# Mutating a minibinder against a bacterial cytochrome c

The starting design is a 74-residue minibinder that lays a four-stranded sheet against a bacterial cytochrome c, on a surface rich in prolines and aromatic rings. No binder here has been made or assayed, so the structures and outcomes are all computed predictions.

Target sequence: MKKVERGRYLVRIAGCNDCHTPGYLLGEGKVPEHLWLTGDKFGWRGPWGTTYASNLRLFVNAMTEDQWVAAARLLKARPPMPWFGLNSMHEEDLRALHQFIRHLGPAGEAAPAYVPPDQEPKPPYALFPSPPKEERK

Starting binder: SIERERKNYLAKGEMIARRAREENKDKLGEDFKILMVFPWEGYLYLVFSNGFLVMYDLKKDEYYLDVKDFLKQQ

Predicted complex (target, then binder):
């Protein structure tokens, strides 16, 4: 099986498209492949601040396979990104991901930068509920 | 293991979803799926297909529901 086909499969089942592909969640996975993994300007706001799904078409294509494997092993990220999944992935699967994303090629613009919890991000974003202030003290 | 911990979060998320559905029938409609479940510092966060968000306090066994449809507005 070609590594590109393995990478495509991993992107589908690992959930990379859920956040890194605009409209994927809303469209129930019905997004054409050439639009995959371009990142999103929609923020996820909670106690961790506001995070954005990075543009993997730019981020990953700026790296060699070896650089990507090293980055995936050392990744620590804020919610909702499940960074520990990448830390645990077999090296050959990480390389397959790189080959698939390289096959797609670069596309789109960089996602917005992380916004710390003490700053207000620009819309749009989802704000997760939090406990009432009195209970937190 | 990491895999077992994730299965535990997913199972807990399903329980919380059923509980929220039962307790909020008037607001939540009939059918929805969990889109994401993830932990952060003693809480479990859920994102639903109908645009609802939940924060569940693992220690207190209490949840907080936001019925704004984040998927339909910005």
């Amino acid at each position: 099986m070609k590594k590109v086909e393995r990478g495509r499969y991993l992107v589908r089942i690992a959930g990379c498209n859920d956040c890194h592909t605009p409209g994927y969640l809303l469209g129930e996975g019905k997004v054409p492949e050439h639009l995959w993994l371009t990142g999103d300007k929609f923020g996820w706001r909670g106690p961790w601040g506001t995070t954005y799904a990075s543009n993997l078409r730019l981020f990953v294509n700026a790296m060699t396979e070896d650089q990507w494997v090293a980055a995936a092993r050392l990744l620590k990220a804020r919610p909702p990104m499940p960074w520990f999944g990448l830390n645990s992935m077999h090296e050959e699967d990480l390389r397959a991901l790189h080959q698939f994303i390289r096959h797609l090629g670069p596309a789109g613009e960089a996602a917005p930068a992380y916004v710390p919890p003490d700053q207000e991000p620009k819309p749009p974003y989802a704000l997760f509920p939090s406990p009432p202030k009195e209970e937190r003290k | 293991s990491i895999e077992r911990e994730r299965k535990n979060y997913l199972a807990k998320g399903e329980m919380i979803a059923r509980r929220a559905r039962e307790e909020n029938k008037d607001k939540l409609g009939e059918d929805f799926k969990i889109l994401m479940v993830f932990p952060w510092e003693g809480y479990l966060y859920l994102v639903f297909s109908n645009g609802f968000l939940v924060m569940y306090d693992l220690k207190k066994d209490e949840y907080y529901l936001d019925v704004k449809d984040f998927l339909k507005q910005q």

The binder's first strand sets Met36, Phe38 and Trp40 against the target's Pro79 and Pro80 and the nearby Trp44 and Trp48. From the next strands, Tyr45, Val47 and Leu53 gather around target Phe128, while Met55, Tyr64 and Asp66 follow the target loop from Pro129 to Pro132. At the edges, binder Ile2 meets target Phe84, and binder Phe70 and Leu71 reach target Phe42 and Leu26, respectively.

Each candidate carries one mutation and is compared with the parent sequence, the best design up to that point.

## Gln74Met

Gln74Met, at the binder's C-terminus, is predicted to stabilize the complex. The glutamine only grazes target Phe42, whereas methionine settles against Leu25, Leu26, Phe42 and Trp44. A flexible, nonpolar chain probably suits this greasy patch better than an amide does. Contacts also shift elsewhere, with binder Tyr45 gaining a hydrogen bond to the backbone of target Pro129. Met74 joins the parent sequence.

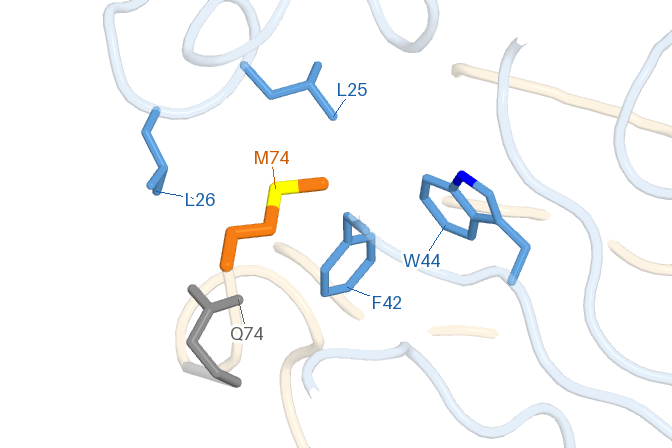
Gln74Met beside target Leu25, Leu26, Phe42 and Trp44, with the old binder overlaid on the new pose (old side chain gray, new one orange, target residues blue). In every panel, a dashed line is a polar contact in that particular model; the description keeps to bonds found in a majority of the models.

## Pro39Ala

In the first strand, Pro39Ala makes no appreciable difference in silico. Proline rests on target Phe84, and alanine gives that up for a glancing touch on Pro79. The ring's contact seems dispensable in this background, but removing it brings no benefit, so Pro39 stays.

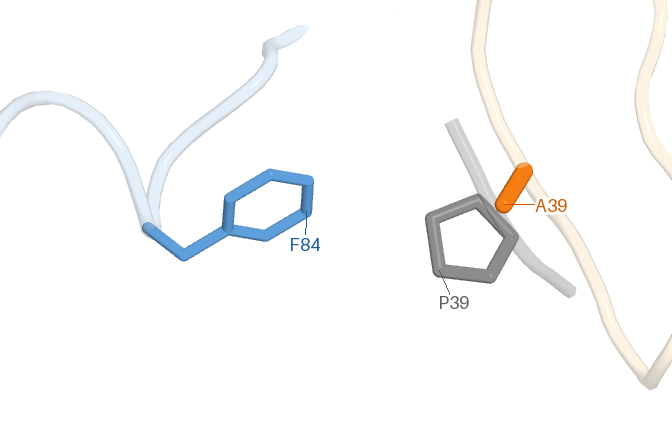
Pro39Ala and target Phe84.

## Trp40Val

Trp40Val, next along the strand, is predicted to bind far worse. Tryptophan spans target Pro47, Trp48, Pro79 and Pro131, but valine reaches only Trp48 and Pro79. The hydrogen bond from binder Tyr45 also disappears. Prolines stack well on broad aromatic faces, which a small branched side chain cannot supply, and that likely accounts for much of the loss.

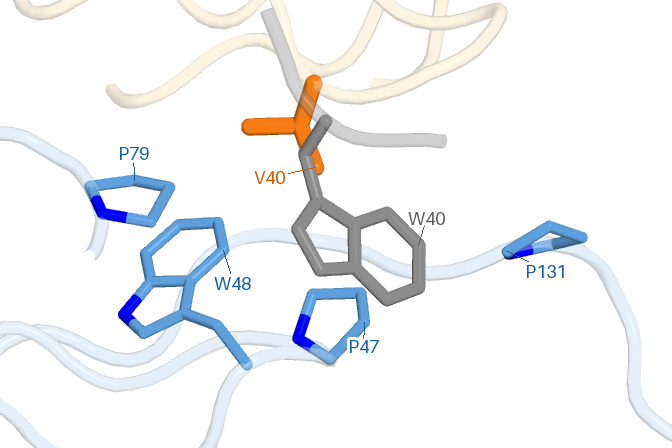
Trp40Val among target Pro47, Trp48, Pro79 and Pro131.

## Phe38His

Phe38His, also in the first strand, outperforms the parent sequence in silico. Phenylalanine lies against target Trp48, Pro79, Pro80 and Phe128. Histidine instead nestles along the loop from Arg78 to Met81, touches Trp83, and hydrogen-bonds to the backbone of Ala77 and Met81.

Backbone groups in a loop often have hydrogen-bonding capacity to spare, and histidine's ring nitrogens can use it while the ring still packs. That is a plausible source of the gain, though binder Glu3 also picks up a hydrogen bond to target Ser88. The parent sequence now carries His38 and Met74.

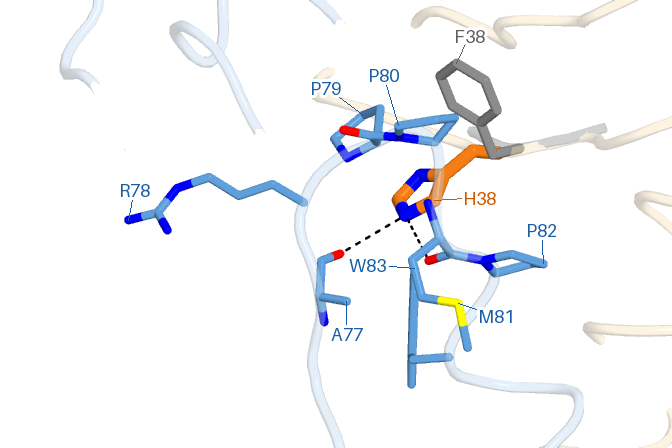
Phe38His alongside the target stretch from Ala77 to Trp83.

## Glu3Gln

Glu3Gln, in the binder's first helix, leaves predicted binding about where it was. Glutamate hydrogen-bonds to target Ser88, while glutamine hardly reaches it. The bond appears to be worth little, perhaps because water can satisfy the same groups at the edge of an interface. Glu3 is retained.

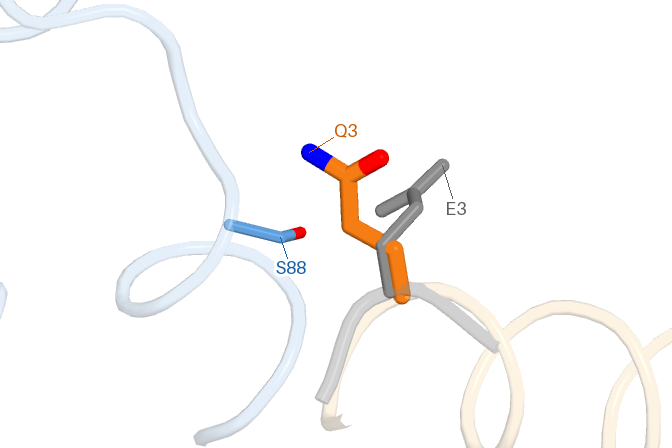
Glu3Gln next to target Ser88.

## Met55Arg

On the third strand, Met55Arg is predicted to destabilize the complex. Methionine runs along target Pro129, Ser130 and Pro131. Arginine keeps the prolines but loses Ser130, and binder Tyr64 replaces Tyr43 against Pro131. The cost may come from placing a bulky, charged group on a proline-rich stretch where it finds no salt bridge.

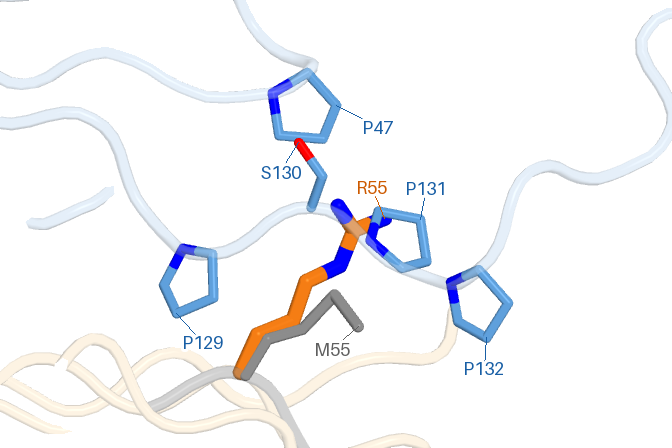
Met55Arg with target Pro47 and the stretch from Pro129 to Pro132.

## Val47Glu

Val47Glu, on the second strand, underperforms severely in silico. Valine sits against target Trp44 and Phe128. The glutamate variant yields no reliable model of the complex, so its contacts are unknown. A likely explanation is that a carboxylate would have to shed its water among aromatic rings that offer little in return.

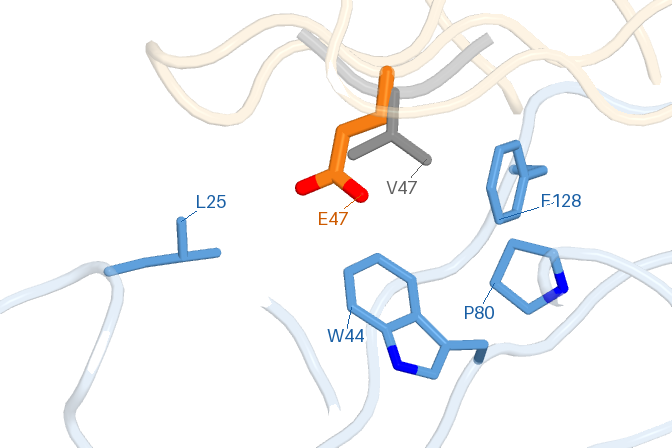
Val47Glu overlaid on the parent's pose, with target Leu25, Trp44, Pro80 and Phe128.

## Trp40His

Trp40His is predicted to bind worse than the parent sequence. Tryptophan now touches target Trp48, Arg78 and Pro79, and the smaller histidine falls short of Arg78. Together with the valine result, this suggests that position 40 needs a large surface, and that being aromatic is not enough.

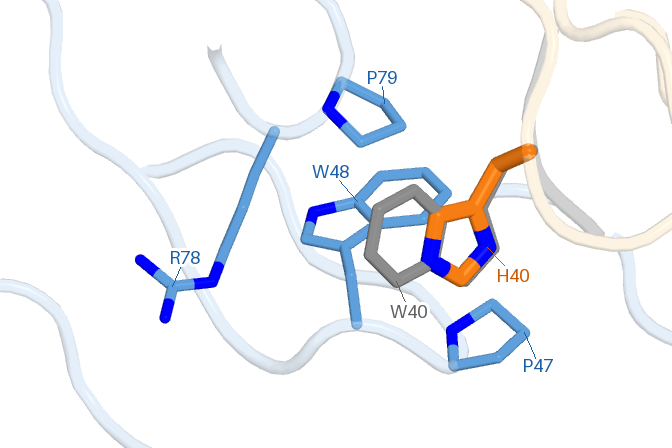
Trp40His near target Pro47, Trp48, Arg78 and Pro79.

## Met55Ala

With Met55Ala, the candidate performs about as well as its parent in silico. Alanine keeps only target Pro129, letting go of Ser130 and Pro131, while binder Tyr64 gains contact with Pro131. Since most of the methionine can go without a penalty, arginine's trouble probably lies in its charge or bulk and not in lost packing. Met55 remains.

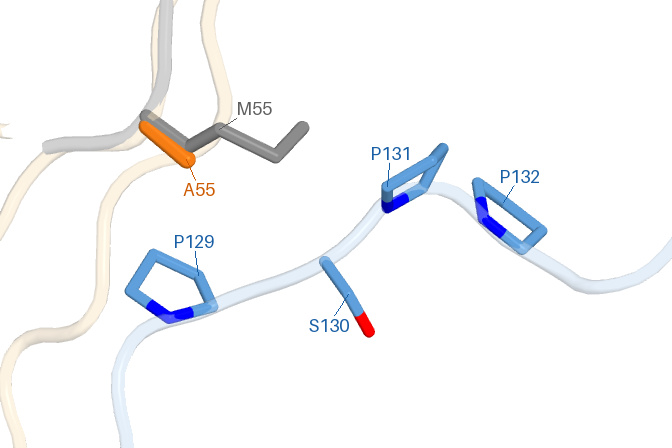
Met55Ala beside target Pro129, Ser130, Pro131 and Pro132.

## Gln73Leu

Near the binder's C-terminus, Gln73Leu is predicted to be essentially neutral. Both side chains lean on target Phe42, and leucine finds no further partner. Unlike the mutation next door at position 74, this one adds nonpolar character without adding reach, which may be why nothing is gained. The parent sequence keeps Gln73.

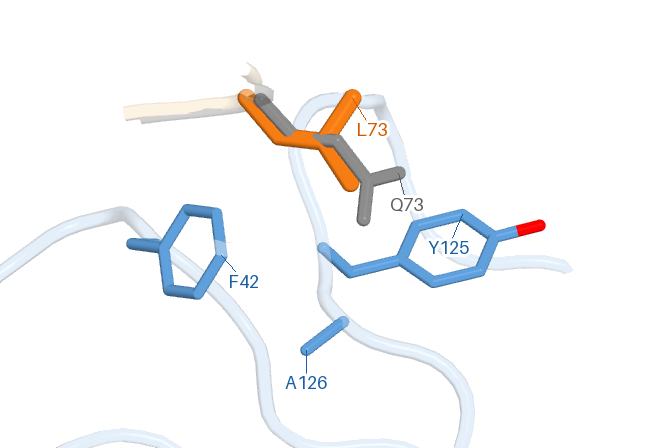
Gln73Leu with target Phe42, Tyr125 and Ala126.

## His38Leu

His38Leu is predicted to destabilize the complex greatly. Leucine cannot make histidine's hydrogen bonds to the backbone of target Ala77 and Met81, and it packs only against Pro80 and Phe128. The whole binder shifts, pulling its Leu35 off target Leu25 and its Met36 off Cys19. Histidine thus seems to help set the binder's position.

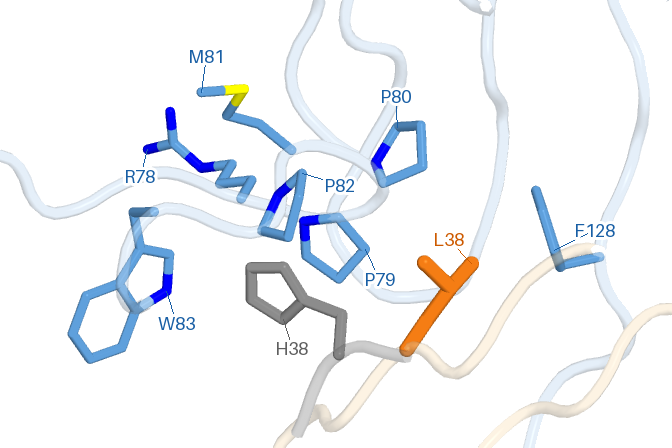
His38Leu with target Phe128 and the stretch from Arg78 to Trp83.

## His38Trp

His38Trp falls far behind the parent sequence in silico. Tryptophan packs broadly, on target Trp48, Pro79, Pro80, Phe84 and Phe128, yet makes none of histidine's backbone hydrogen bonds. Binder Trp40 also loses target Arg78. Phenylalanine, leucine and tryptophan all contact Phe128 and all trail histidine, suggesting that a compact polar ring fitted to the loop matters more here than hydrophobic area.

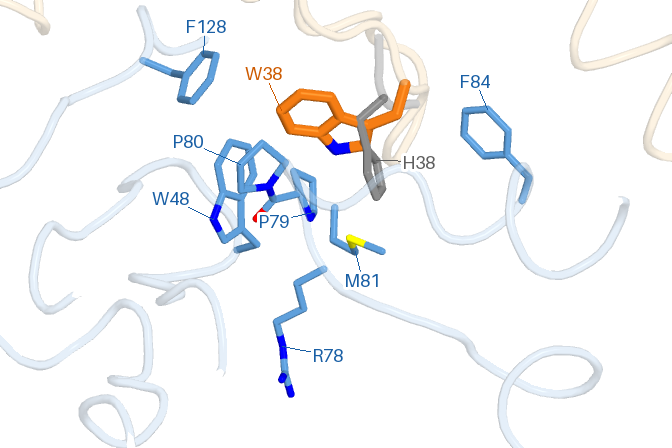
His38Trp among target Trp48, Arg78, Pro79, Pro80, Met81, Phe84 and Phe128.

## Asp66Leu

Asp66Leu, on the fourth strand, is predicted to bind much worse. Aspartate touches target Pro129, while leucine makes no consistent contact with the target. Binder Val67 takes up Pro129, and binder Met36 leaves target Cys19 and Pro80 for Trp44. The small contact lost does not explain so large a drop. Aspartate may help shape the binder where the strand leads into its final loop, but that is conjecture.

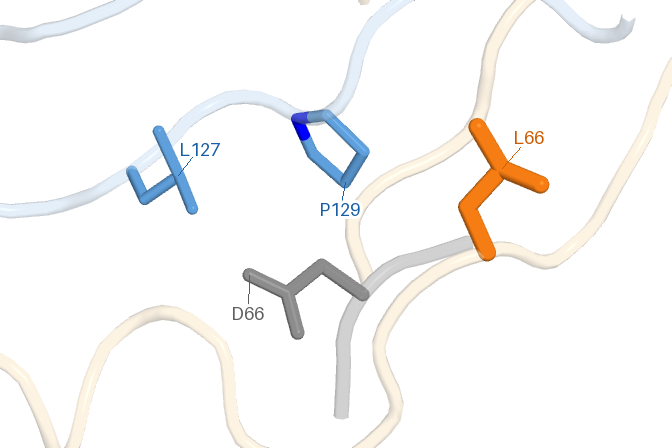
Asp66Leu near target Leu127 and Pro129.

## Leu46Tyr

Leu46Tyr, on the second strand, underperforms in silico. Either side chain merely brushes target Phe128, and the only contact lost is between binder Ile2 and target Asn87. These contacts say little about the cause. Neighboring strand residues point in opposite directions, so with Tyr45 and Val47 facing the target, the larger ring may be crowding the binder's own core.

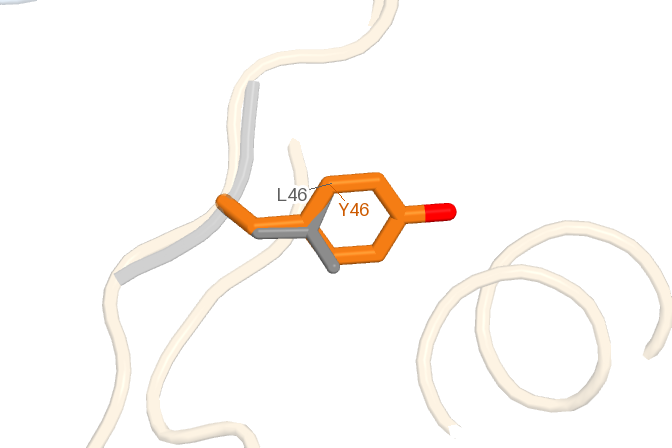
Leu46Tyr, with no target residue near enough to be drawn.

## Leu35Ser

Leu35Ser, in the first strand, is predicted to weaken binding. Leucine packs against target Leu25, whereas serine hydrogen-bonds to Asp18. Meanwhile, binder Met74 loses target Leu26 and Trp44. The new polar contact apparently fails to repay the nonpolar packing lost around this patch.

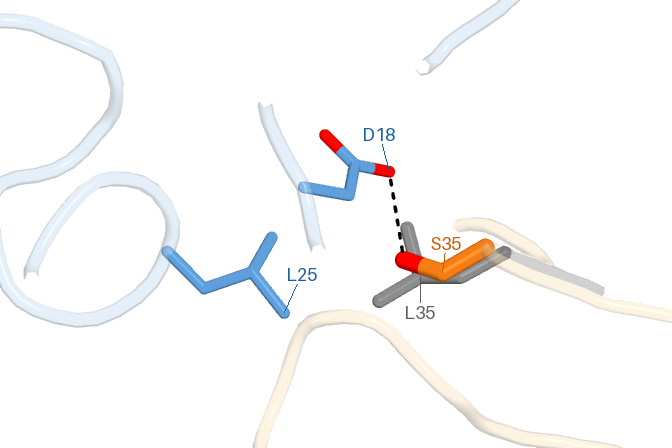
Leu35Ser with target Asp18 and Leu25.

## Tyr45Glu

For Tyr45Glu, on the second strand, the prediction is a sharply destabilized complex. Tyrosine packs against target Pro47, Trp48 and Phe128, and with glutamate the binder has no trustworthy placement at all. As at position 47, the probable cause is a charge in a nonpolar setting, here compounded by the loss of an aromatic ring.

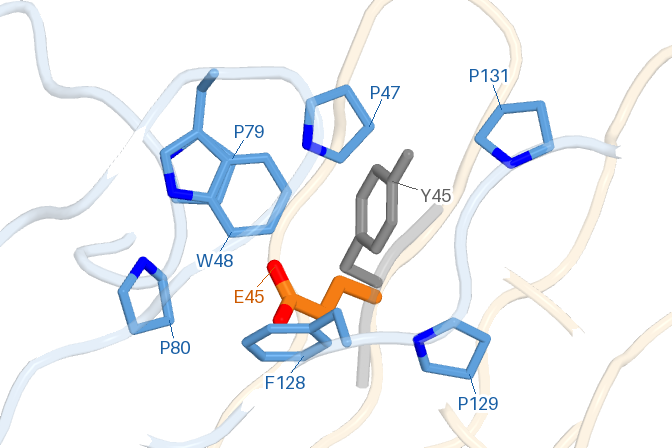
Tyr45Glu overlaid on the parent's pose, with target Pro47, Trp48, Pro79, Pro80, Phe128, Pro129 and Pro131.

## The resulting design

The best design combines Gln74Met and Phe38His. It is predicted to bind far better than the starting design, and its interface is modelled with confidence.

Final binder: SIERERKNYLAKGEMIARRAREENKDKLGEDFKILMVHPWEGYLYLVFSNGFLVMYDLKKDEYYLDVKDFLKQM

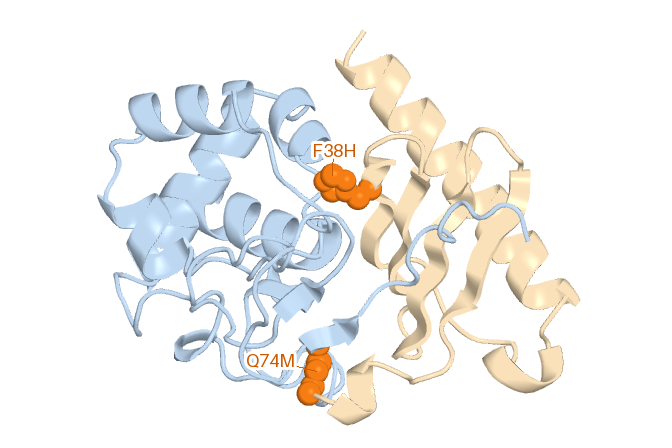
The whole final complex, with the target pale blue, the binder pale orange and the side chains that differ from the start as orange spheres.

## What this target wants from a binder

The predictions favor a largely nonpolar face with a precisely placed polar anchor. That anchor is histidine at binder position 38, hydrogen-bonded to the backbone of target Ala77 and Met81. Beside it, position 40 does best with a broad tryptophan against target Trp48, Arg78 and Pro79. Binder Tyr45 and Val47 supply aromatic and aliphatic packing around target Phe128, while Leu35 and Met74 cover the patch formed by target Leu25, Leu26, Phe42 and Trp44.

Binder positions 3, 39, 55 and 73 each tolerate a substitution without gaining from it. Asp66 and Leu46 are best kept, although their contacts do not show why. The models argue against glutamate at 45 or 47, arginine at 55, a smaller side chain at 40, serine at 35, and trading the histidine at 38 for hydrophobic bulk.